Redesigning a nanobody against an acylphosphatase from Acidobacteriota

The target is an acylphosphatase from Acidobacteriota, possibly only one domain of the full protein. The binder is a nanobody of 126 residues, and both chains are numbered sequentially from their first residue, so the binder's numbers do not follow an antibody scheme. Structures and outcomes alike are computed: each verdict on binding rests on a predicted interface score, not a measurement.

Target sequence: MHVSRRYVISGRVQGVGFRYFTQDAAVREDVCGWVRNMADGRVEVEAEGETEAVQRFEIRVRCGPPGARVDGVETTDRGVGVVSDPTPAPRRRNTGFAIR

Starting design: QVQLVESGGGLVQAGDSLRLSCAASGRTSSIFAMAWFRQAPGKEREFVAAIIWLVDLTYYADSVRGRFTISKDNAKNTVNLRMNSLKSEDTAIYYCAALSSQRIPGIRDPEKYDYWGQGTQVTVSS

Computed backbone of the complex, before any changes:
Amino acid sequence: MHVSRRYVISGRVQGVGFRYFTQDAAVREDVCGWVRNMADGRVEVEAEGETEAVQRFEIRVRCGPPGARVDGVETTDRGVGVVSDPTPAPRRRNTGFAIR
Amino acid sequence: QVQLVESGGGLVQAGDSLRLSCAASGRTSSIFAMAWFRQAPGKEREFVAAIIWLVDLTYYADSVRGRFTISKDNAKNTVNLRMNSLKSEDTAIYYCAALSSQRIPGIRDPEKYDYWGQGTQVTVSS
């Protein structure tokens, strides 16, 4: 089953290779989405994929690259629900994981 | 509920290699991470290396990066530490530790680990 989740990651997470680490994690787990730096020093991630793949991806992000200190991860389920697709045609997932 | 047994310590010469092993038993399905720490006489216990069980993500102290390699064997519930290019400064009691919770801050913090082995002595002579 596919899930979509948004994460907001706090700590010493900018300027430490976090976005590249997250993209690599997404490639390894076959997860689509994006990562960006927020103006307040946090990192925002959106991830979509098979439930277990997203769970493994989340573990990697919560651990972070060696230079990072992850102090917290706020997780929000975004869902790819029936309400957001009133015409139930097949959806194409994103073709990769972007750094924004 | 997790028991850890270290093996592989001993006396070696500077420049030699050594492999430590840590076998886990009991409720091993609860393990989130396993790590090696070490303590030299008169010093605080310090982080050496860790591995995140489900995703094989590894971490190393700067002092051992490039010389030590942590790995796991899922079938045997065993974590290994291959130590190359050993120095006299690596002399210490090496402890295996296991973390059963997903406490993201604290992979390097010995106070966060739930289970500990008895330790194995590594002595590196010049």
């Amino acid at each position: 089953m596919h899930v979509s989740r948004r994460y907001v990651i706090s700590g010493r997470v900018q300027g430490v290779g976090f976005r590249y680490f997250t993209q690599d994690a997404a490639v390894r787990e076959d997860v689509c989405g994006w990562v960006r730096n927020m103006a307040d020093g946090r990192v925002e991630v959106e991830a979509e994929g098979e439930t277990e793949a997203v769970q493994r991806f989340e573990i990697r992000v919560r651990c972070g690259p060696p230079g990072a200190r992850v102090d917290g991860v706020e997780t929000t389920d975004r869902g790819v629900g029936v309400v957001s697709d009133p015409t139930p045609a097949p959806r194409r997932r994103n073709t990769g994981f972007a750094i924004r | 509920q997790v028991q850890l047994v270290e093996s592989g310590g001993g006396l070696v010469q500077a420049g030699d290699s050594l492999r430590l092993s840590c076998a886990a038993s009991g409720r091993t399905s609860s393990i989130f991470a396993m790590a090696w720490f070490r303590q030299a006489p008169g010093k605080e216990r310090e982080f050496v290396a860790a591995i995140i069980w489900l995703v094989d993500l590894t971490y190393y102290a700067d002092s051992v990066r490039g010389r030590f390699t942590i790995s796991k064997d899922n079938a045997k519930n065993t974590v290994n530490l291959r130590m190359n290019s050993l120095k006299s400064e690596d002399t210490a009691i090496y402890y295996c530790a296991a973390l059963s919770s997903q406490r993201i801050p604290g992979i390097r913090d010995p106070e966060k680990y739930d289970y500990w082995g008895q330790g194995t002595q590594v002595t590196v002579s010049s």

The relevant surface of the target combines helical residues (Phe21, Glu29, Arg56, Ile59, Arg60, Arg62 and Cys63) with loop residues (Gly64, Pro65, Pro66, Arg69 and Val70). It is a patch of apolar side chains set among several arginines, with Glu29 as an acidic neighbour.

The starting design meets this patch mainly through its second CDR. There, Ile52 lies against the target's Cys63, Leu54 against Ile59, and Leu57 against Phe21 and Cys63. Val55 touches the target's Arg56, Ile59 and Arg60, and its backbone hydrogen-bonds to Arg60. Tyr59 contacts Cys63 and Pro66, while its side chain hydrogen-bonds to the backbone of Cys63 and Gly64. From the first CDR, Phe32 reaches Ile59 and Cys63; from the third, Ile104 covers Cys63 and Val70. This design is the first current lead, and each design below changes one or two residues of whichever lead stands at that point.

The first design carries p.Val55Leu, in the second CDR. The substitution likely makes the binder looser than the current lead. Val55 sits against the target's Arg56, Ile59 and Arg60, with a backbone hydrogen bond to Arg60. The model gives Leu55 no reliable placement, so its new contacts cannot be read. Leucine is as apolar as valine but larger, and the extra bulk may not suit this spot. The starting design remains the lead.

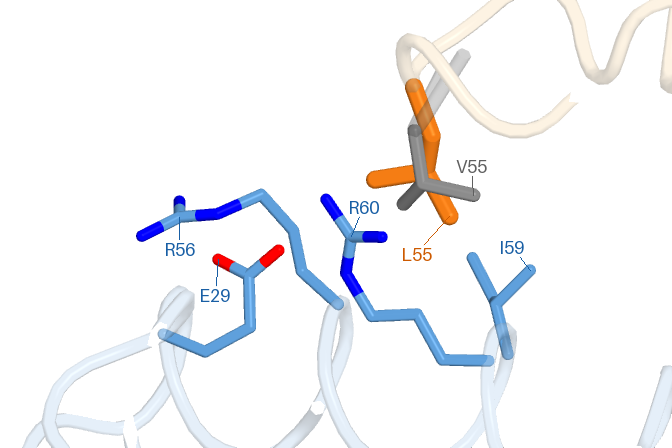
Close-up of p.Val55Leu, with the old side chain in gray, the new one in orange and the target's Glu29, Arg56, Ile59 and Arg60 in blue. The close-ups each come from a single predicted structure, whose polar contacts are dashed; some don't hold up in repeat predictions, and the text doesn't count them.

The next design pairs p.Tyr59Phe in the second CDR with p.Ile104Met in the third. In terms of binding, the pair is predicted to be a step backward from the current lead. Tyr59 contacts the target's Cys63 and Pro66 and hydrogen-bonds through its side chain to the backbone of Cys63 and Gly64; Ile104 rests on Cys63 and Val70. Neither replacement is placed with confidence. Phenylalanine lacks tyrosine's hydroxyl and cannot make those side-chain hydrogen bonds, which may contribute, but the two changes are not separated. The lead is unchanged.

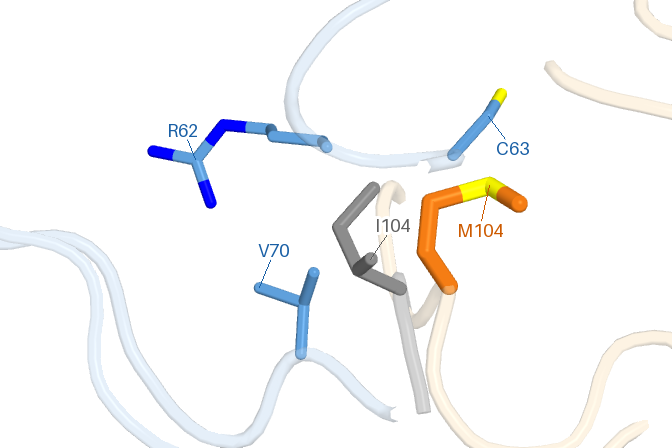
Close-up of p.Ile104Met beside the target's Arg62, Cys63 and Val70.

Another design combines p.Val55Ile in the second CDR with p.Pro105Val in the third. Computed against the current lead, the pair comes out negative for binding. Val55 makes the contacts already described with Arg56, Ile59 and Arg60 of the target, whereas Pro105 has no steady contact in this lead. The new side chains have no dependable pose. Isoleucine is one carbon larger than valine, so crowding at position 55 is a possible reason, though the change at 105 may share in the loss. The starting design stays in place.

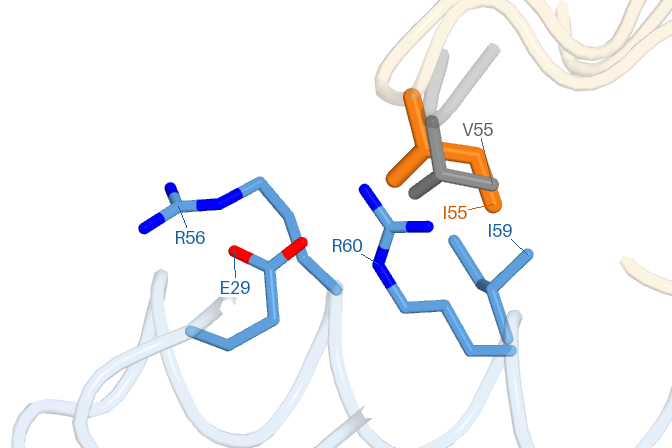
Close-up of p.Val55Ile beside the target's Glu29, Arg56, Ile59 and Arg60.

Position 55 changes again in a design with p.Val55Met and p.Pro105Ala. Together these substitutions likely make the binder much looser than the current lead. Val55 again gives up a compact side chain at the target's Arg56, Ile59 and Arg60, and Pro105 again starts without a steady partner. The model does not settle either new residue. Methionine is longer and more flexible than valine, which may fit this position poorly, but the effect cannot be assigned to it alone. The lead does not change.

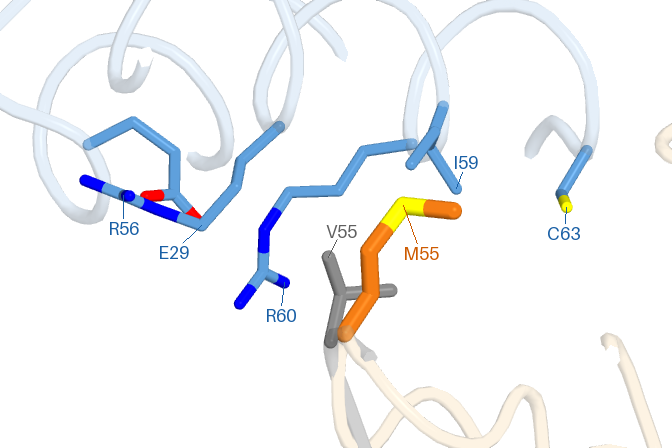
Close-up of p.Val55Met, laid onto the earlier design's pose, beside the target's Glu29, Arg56, Ile59, Arg60 and Cys63.

The following design carries p.Ile104Tyr, alone, in the third CDR. In terms of binding, it is predicted to be an improvement over the current lead. Ile104 lies on the target's Cys63 and Val70. Tyr104 keeps both contacts and adds a hydrogen bond from its side chain to the backbone of Cys63. Tyrosine can offer an aromatic surface and a polar hydroxyl at once, a plausible reason for the gain. This design becomes the current lead, and Tyr104 is carried forward.

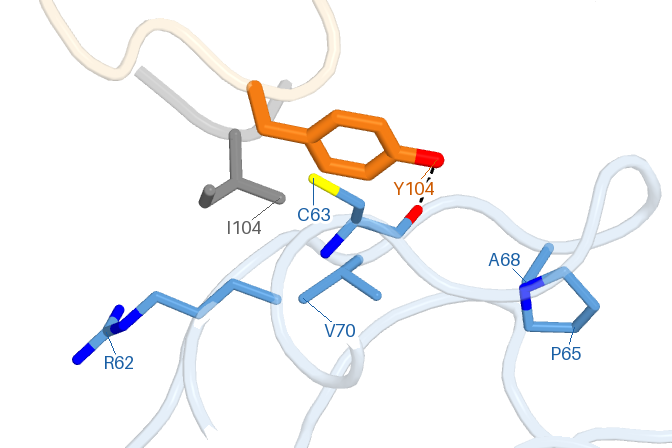
Close-up of p.Ile104Tyr beside the target's Arg62, Cys63, Pro65, Ala68 and Val70.

Two second-CDR residues change together in p.Leu57Met with p.Tyr59Lys. Computed against the current lead, the pair is strongly negative for binding. Leu57 covers the target's Phe21 and Cys63, while Tyr59 touches Cys63 and Pro66 and hydrogen-bonds to the backbone of Cys63 and Gly64. Neither Met57 nor Lys59 has a trustworthy pose. Lysine replaces an aromatic ring with a flexible, positively charged chain near a surface already rich in arginine, so repulsion may play a part; the share due to Met57 is unknown. The lead with Tyr104 stands.

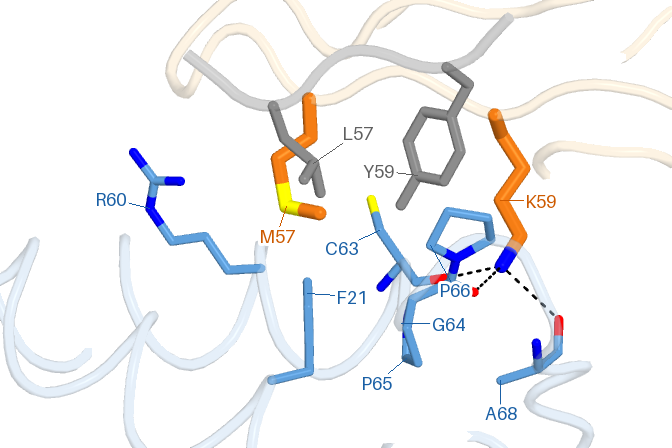
Close-up of p.Leu57Met and p.Tyr59Lys beside the target's Phe21, Arg60, Cys63, Gly64, Pro65, Pro66 and Ala68.

The same two positions both receive tryptophan in p.Leu57Trp with p.Tyr59Trp. The pair likely makes the binder much looser than the current lead. The contacts at stake are those of Leu57 with the target's Phe21 and Cys63, and those of Tyr59 with Cys63, Gly64 and Pro66. The prediction leaves both tryptophans uncertain. Each is larger than the residue it replaces, so the space may be too tight, but the design does not show which position matters more. The lead is kept.

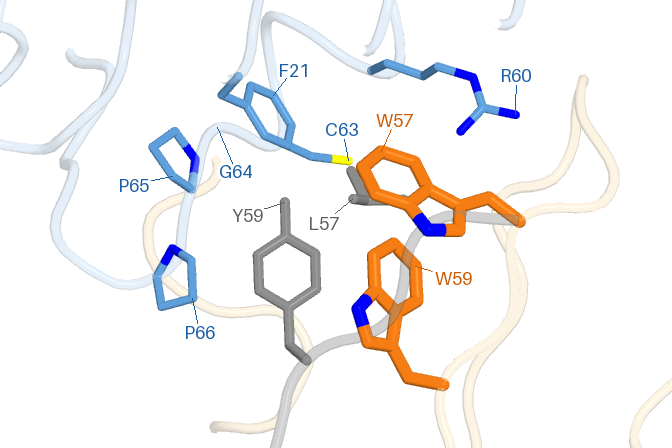
Close-up of p.Leu57Trp and p.Tyr59Trp beside the target's Phe21, Arg60, Cys63, Gly64, Pro65 and Pro66.

A single substitution, p.Leu57Gln, now tests position 57. In terms of binding, it is predicted to be a large step backward from the current lead. Leu57 is an apolar side chain against the target's Phe21 and Cys63, and Gln57 finds no confident position there. Glutamine is polar, so burying it against these residues probably costs more than burying leucine. With no second change, the predicted loss belongs to this position. The lead remains the same.

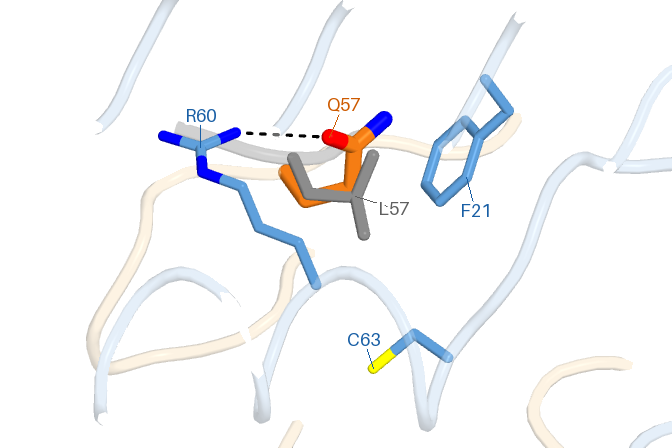
Close-up of p.Leu57Gln beside the target's Phe21, Arg60 and Cys63.

The next design joins p.Tyr59His in the second CDR to p.Tyr104Met in the third. Computed against the current lead, the pair is strongly negative for binding. Before the change, both tyrosines hydrogen-bond through their side chains to the target's backbone, Tyr59 at Cys63 and Gly64 and Tyr104 at Cys63. They also touch Pro66 and Val70 respectively, and both lie on Cys63. The replacements are not placed reliably. Methionine cannot supply the aromatic ring or hydroxyl of Tyr104, a likely part of the loss, though His59 may matter as much. The lead holds.

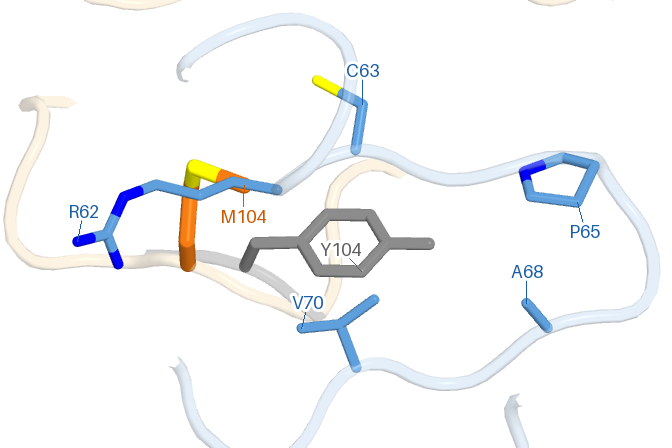
Close-up of p.Tyr104Met beside the target's Arg62, Cys63, Pro65, Ala68 and Val70.

Position 57 is changed alone once more, by p.Leu57Asn. The substitution likely makes the binder much looser than the current lead. Leu57 sits on Phe21 and Cys63 of the target, and the model offers no firm placement for Asn57. Asparagine is both shorter and more polar than leucine, so it probably covers this apolar ground less well. The lead is not replaced.

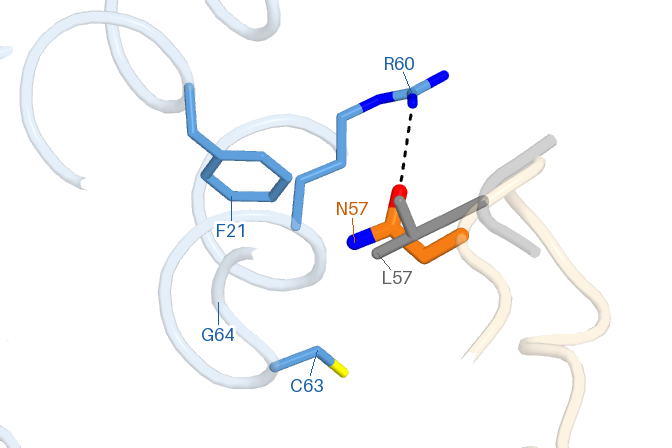
Close-up of p.Leu57Asn beside the target's Phe21, Arg60, Cys63 and Gly64.

With p.Leu57Val, the side chain at 57 stays apolar but becomes smaller. In terms of binding, this is predicted to be a large step backward from the current lead. The contacts in question are again those with the target's Phe21 and Cys63, and Val57 is not confidently posed. Since valine keeps the apolar character, the loss suggests that leucine's extra reach also matters. The lead still carries Leu57.

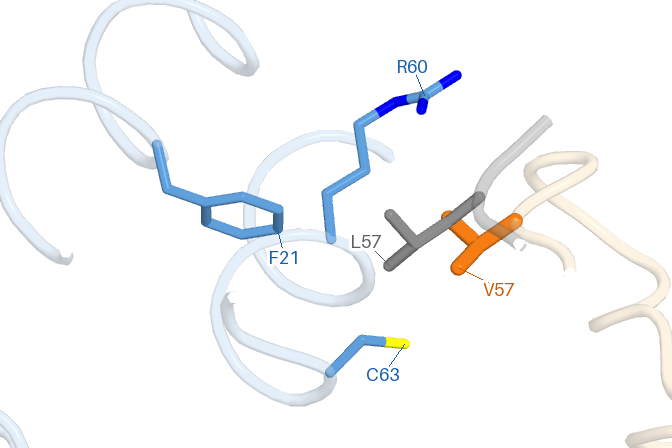
Close-up of p.Leu57Val beside the target's Phe21, Arg60 and Cys63.

In the third CDR, p.Pro105Asn is made alone. Computed against the current lead, it comes out positive for binding. In this lead, Pro105 touches the target's Arg69; Asn105 instead hydrogen-bonds through its side chain to the backbone of Val70. Nearby contacts shift too: Leu54 moves from Ile59 to Arg56, Tyr104 gains Ile59, and Tyr59 loses its hydrogen bond to the backbone of Cys63. Asparagine's polar side chain can make a bond that proline's cannot, which may outweigh what is lost. This design becomes the lead, with Tyr104 and Asn105.

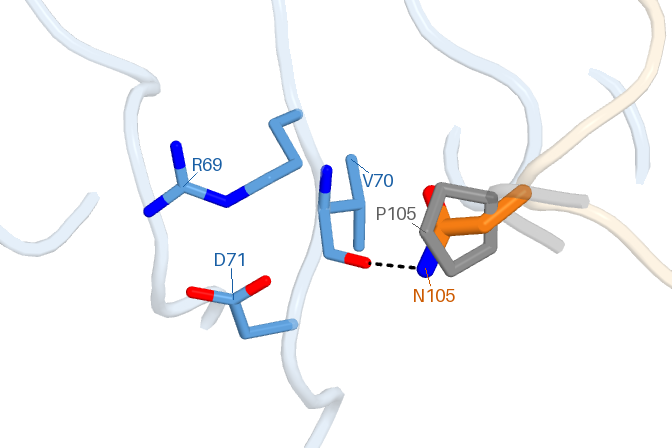
Close-up of p.Pro105Asn beside the target's Arg69, Val70 and Asp71.

The next design carries p.Val55Asp, alone. The substitution likely makes the binder much looser than the current lead. Val55 touches Arg56, Ile59 and Arg60 of the target and holds its backbone hydrogen bond to Arg60. Asp55 has no dependable pose. A negative charge might seem suited to two arginines, but aspartate is poorly matched to Ile59, and losing valine's apolar surface may cost more than the charge returns. The lead is unchanged.

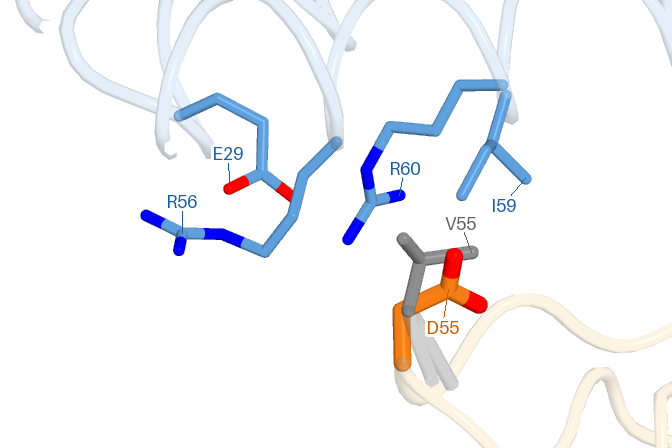
Close-up of p.Val55Asp, laid onto the earlier design's pose, beside the target's Glu29, Arg56, Ile59 and Arg60.

A further design pairs p.Leu54Glu in the second CDR with p.Gln102Arg in the third. In terms of binding, the pair is predicted to be an improvement over the current lead. Leu54 lies on the target's Arg56, while Glu54 lies on Ile59. Gln102 has no steady partner, and Arg102 makes only a slight contact with Ile59. Glutamate's negative charge may be favoured near this arginine-rich surface, although no salt bridge is seen and the two substitutions are not separated. Both are carried into the new lead.

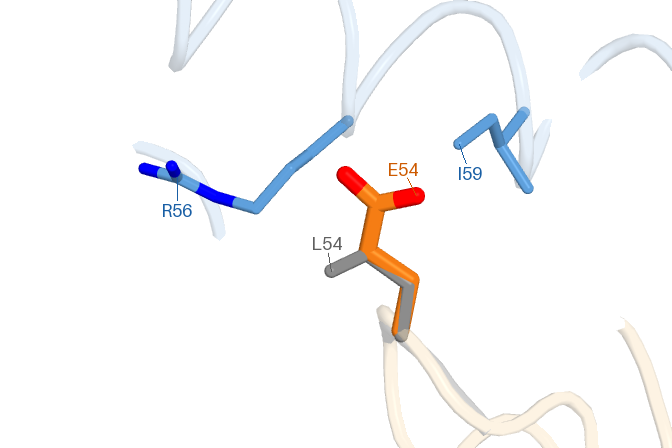
Close-up of p.Leu54Glu beside the target's Arg56 and Ile59.

Next come p.Leu57Ala in the second CDR and p.Asn105Val in the third. Computed against the current lead, the pair is strongly negative for binding. Leu57 covers the target's Phe21 and Cys63, and Asn105 hydrogen-bonds through its side chain to the backbone of Val70. Neither new residue is modelled with confidence. Alanine offers much less apolar surface, and valine's side chain cannot form a hydrogen bond, so either change could contribute. The lead keeps Leu57 and Asn105.

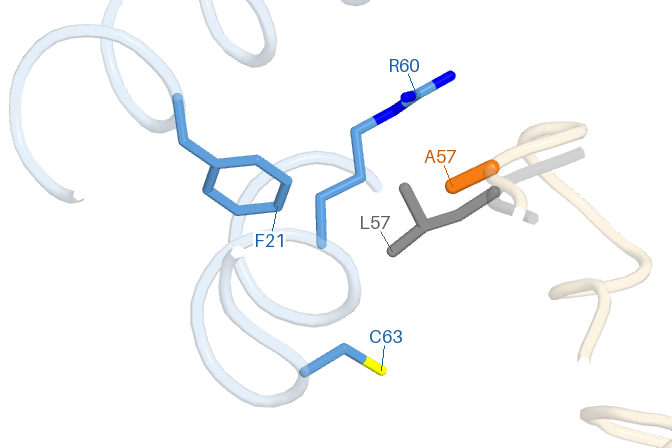
Close-up of p.Leu57Ala beside the target's Phe21, Arg60 and Cys63.

Another design combines p.Val55Pro in the second CDR with p.Arg108Ser in the third. Together they likely make the binder much looser than the current lead. Val55 has its usual contacts with the target's Arg56, Ile59 and Arg60, and Arg108 only grazes Pro66. The model cannot settle the replacements. Proline restricts the backbone, which may disturb the hydrogen bond from position 55 to Arg60; whether Ser108 adds to the loss is not known. The lead stays.

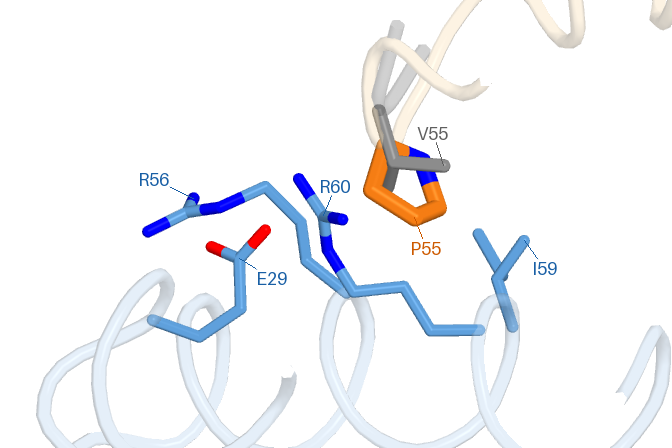
Close-up of p.Val55Pro, laid onto the earlier design's pose, beside the target's Glu29, Arg56, Ile59 and Arg60.

The following design has p.Ile52Thr in the second CDR and p.Tyr104Leu in the third. In terms of binding, the pair is predicted to be a large step backward from the current lead. Ile52 rests on the target's Cys63, and Tyr104 now spans Ile59, Arg62 and Cys63. Thr52 and Leu104 both lack a confident pose. Leucine is apolar but has no aromatic ring, and threonine is more polar than isoleucine; either may weaken the patch, and the design cannot say which does. The lead retains Ile52 and Tyr104.

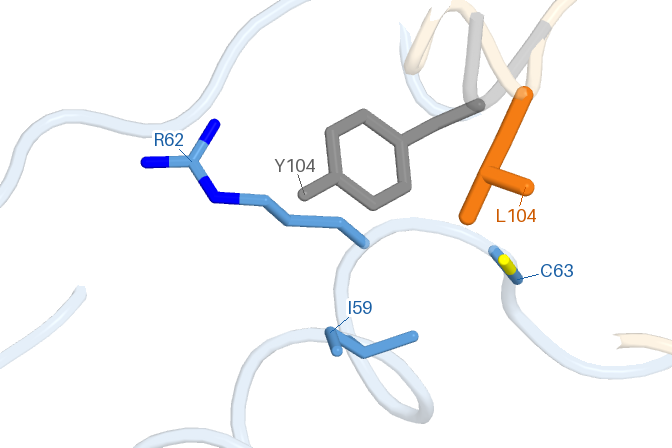
Close-up of p.Tyr104Leu, laid onto the earlier design's pose, beside the target's Ile59, Arg62 and Cys63.

Two neighbours in the second CDR change in p.Ile52Val with p.Trp53Leu. Computed against the current lead, the pair comes out positive for binding. Ile52 lies on the target's Cys63; Val52 makes only light contact with Ile59 and Cys63. Position 53 has no steady partner on the target before or after. The contacts do not explain this gain, and it cannot be credited to either substitution alone. Val52 and Leu53 enter the new lead.

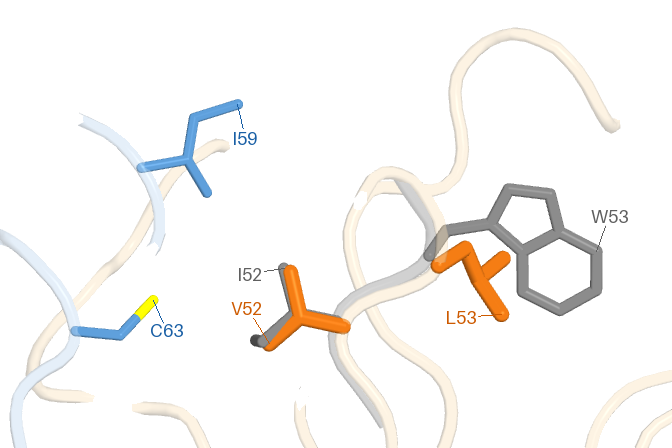
Close-up of p.Ile52Val and p.Trp53Leu beside the target's Ile59 and Cys63.

The next design brings p.Glu54Leu in the second CDR together with p.Asn105Pro in the third. The pair likely makes the binder much looser than the current lead. Leu54 keeps the contact that Glu54 has with the target's Ile59. Asn105 lightly touches Arg69 and Val70, while Pro105 lies on Arg62 and Cys63. Tyr104 loses Ile59, Arg62 and Cys63 and turns up against Asp71 instead. That displacement of Tyr104 from the apolar patch may account for much of the loss, but the two substitutions cannot be told apart. The lead is retained.

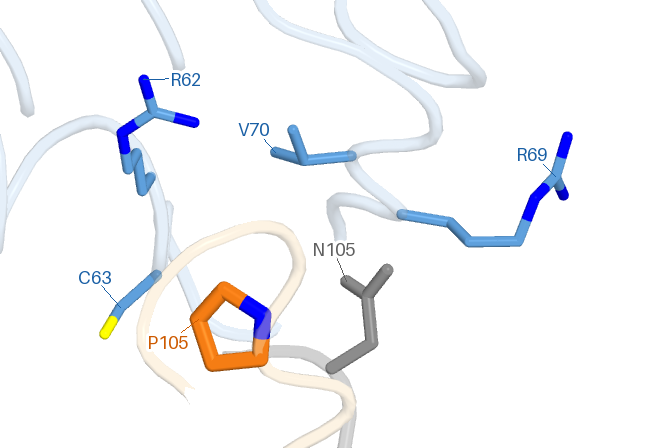
Close-up of p.Asn105Pro beside the target's Arg62, Cys63, Arg69 and Val70.

The best design overall is therefore the one that gained Val52 and Leu53. It differs from the start by six substitutions, p.Ile52Val, p.Trp53Leu, p.Leu54Glu, p.Gln102Arg, p.Ile104Tyr and p.Pro105Asn, and is predicted to bind far better than the starting design. Its interface is modelled with confidence, though whether it binds in reality is unknown.

Best design: QVQLVESGGGLVQAGDSLRLSCAASGRTSSIFAMAWFRQAPGKEREFVAAIVLEVDLTYYADSVRGRFTISKDNAKNTVNLRMNSLKSEDTAIYYCAALSSRRYNGIRDPEKYDYWGQGTQVTVSS

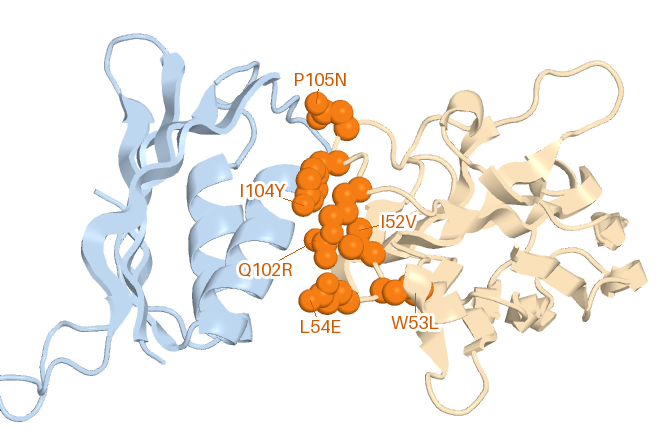
The whole final complex, with the target in pale blue, the binder in pale orange and the side chains that differ from the start as orange spheres.

What the predictions favor at this site is a compact, mostly apolar core with a few well-placed polar groups. Position 57 gives the clearest lesson. Leucine covers the target's Phe21 and Cys63, and glutamine, asparagine and valine each bring a large predicted loss on their own. Methionine, tryptophan and alanine fare no better, though always alongside another change. The predictions favor keeping leucine and avoiding polar or shorter side chains.

At position 55 they favor valine, which meets Arg56, Ile59 and Arg60 of the target. Leucine and aspartate lose alone; isoleucine, methionine and proline lose in company. Neither extra bulk nor negative charge is favored here.

At position 104 tyrosine is favored: it improves on isoleucine by itself, and in the best design it covers the target's Ile59, Arg62 and Cys63. Designs that replace it with methionine or leucine are far worse, but each also changes another residue. At position 105 asparagine improves on proline by itself, which favors a small polar side chain near the target's Val70.

Position 59 is less certain. Tyrosine contacts Pro66 and hydrogen-bonds to the backbone of Gly64, and every design that replaces it loses, yet none changes it alone. Keeping it is the cautious choice. Glutamate at 54 with arginine at 102, and valine at 52 with leucine at 53, are favored only as pairs. Phe32 and Ile107, which lie on the target's Ile59 and Cys63 in the best design, are never varied, so the predictions show their contacts but not how much they matter.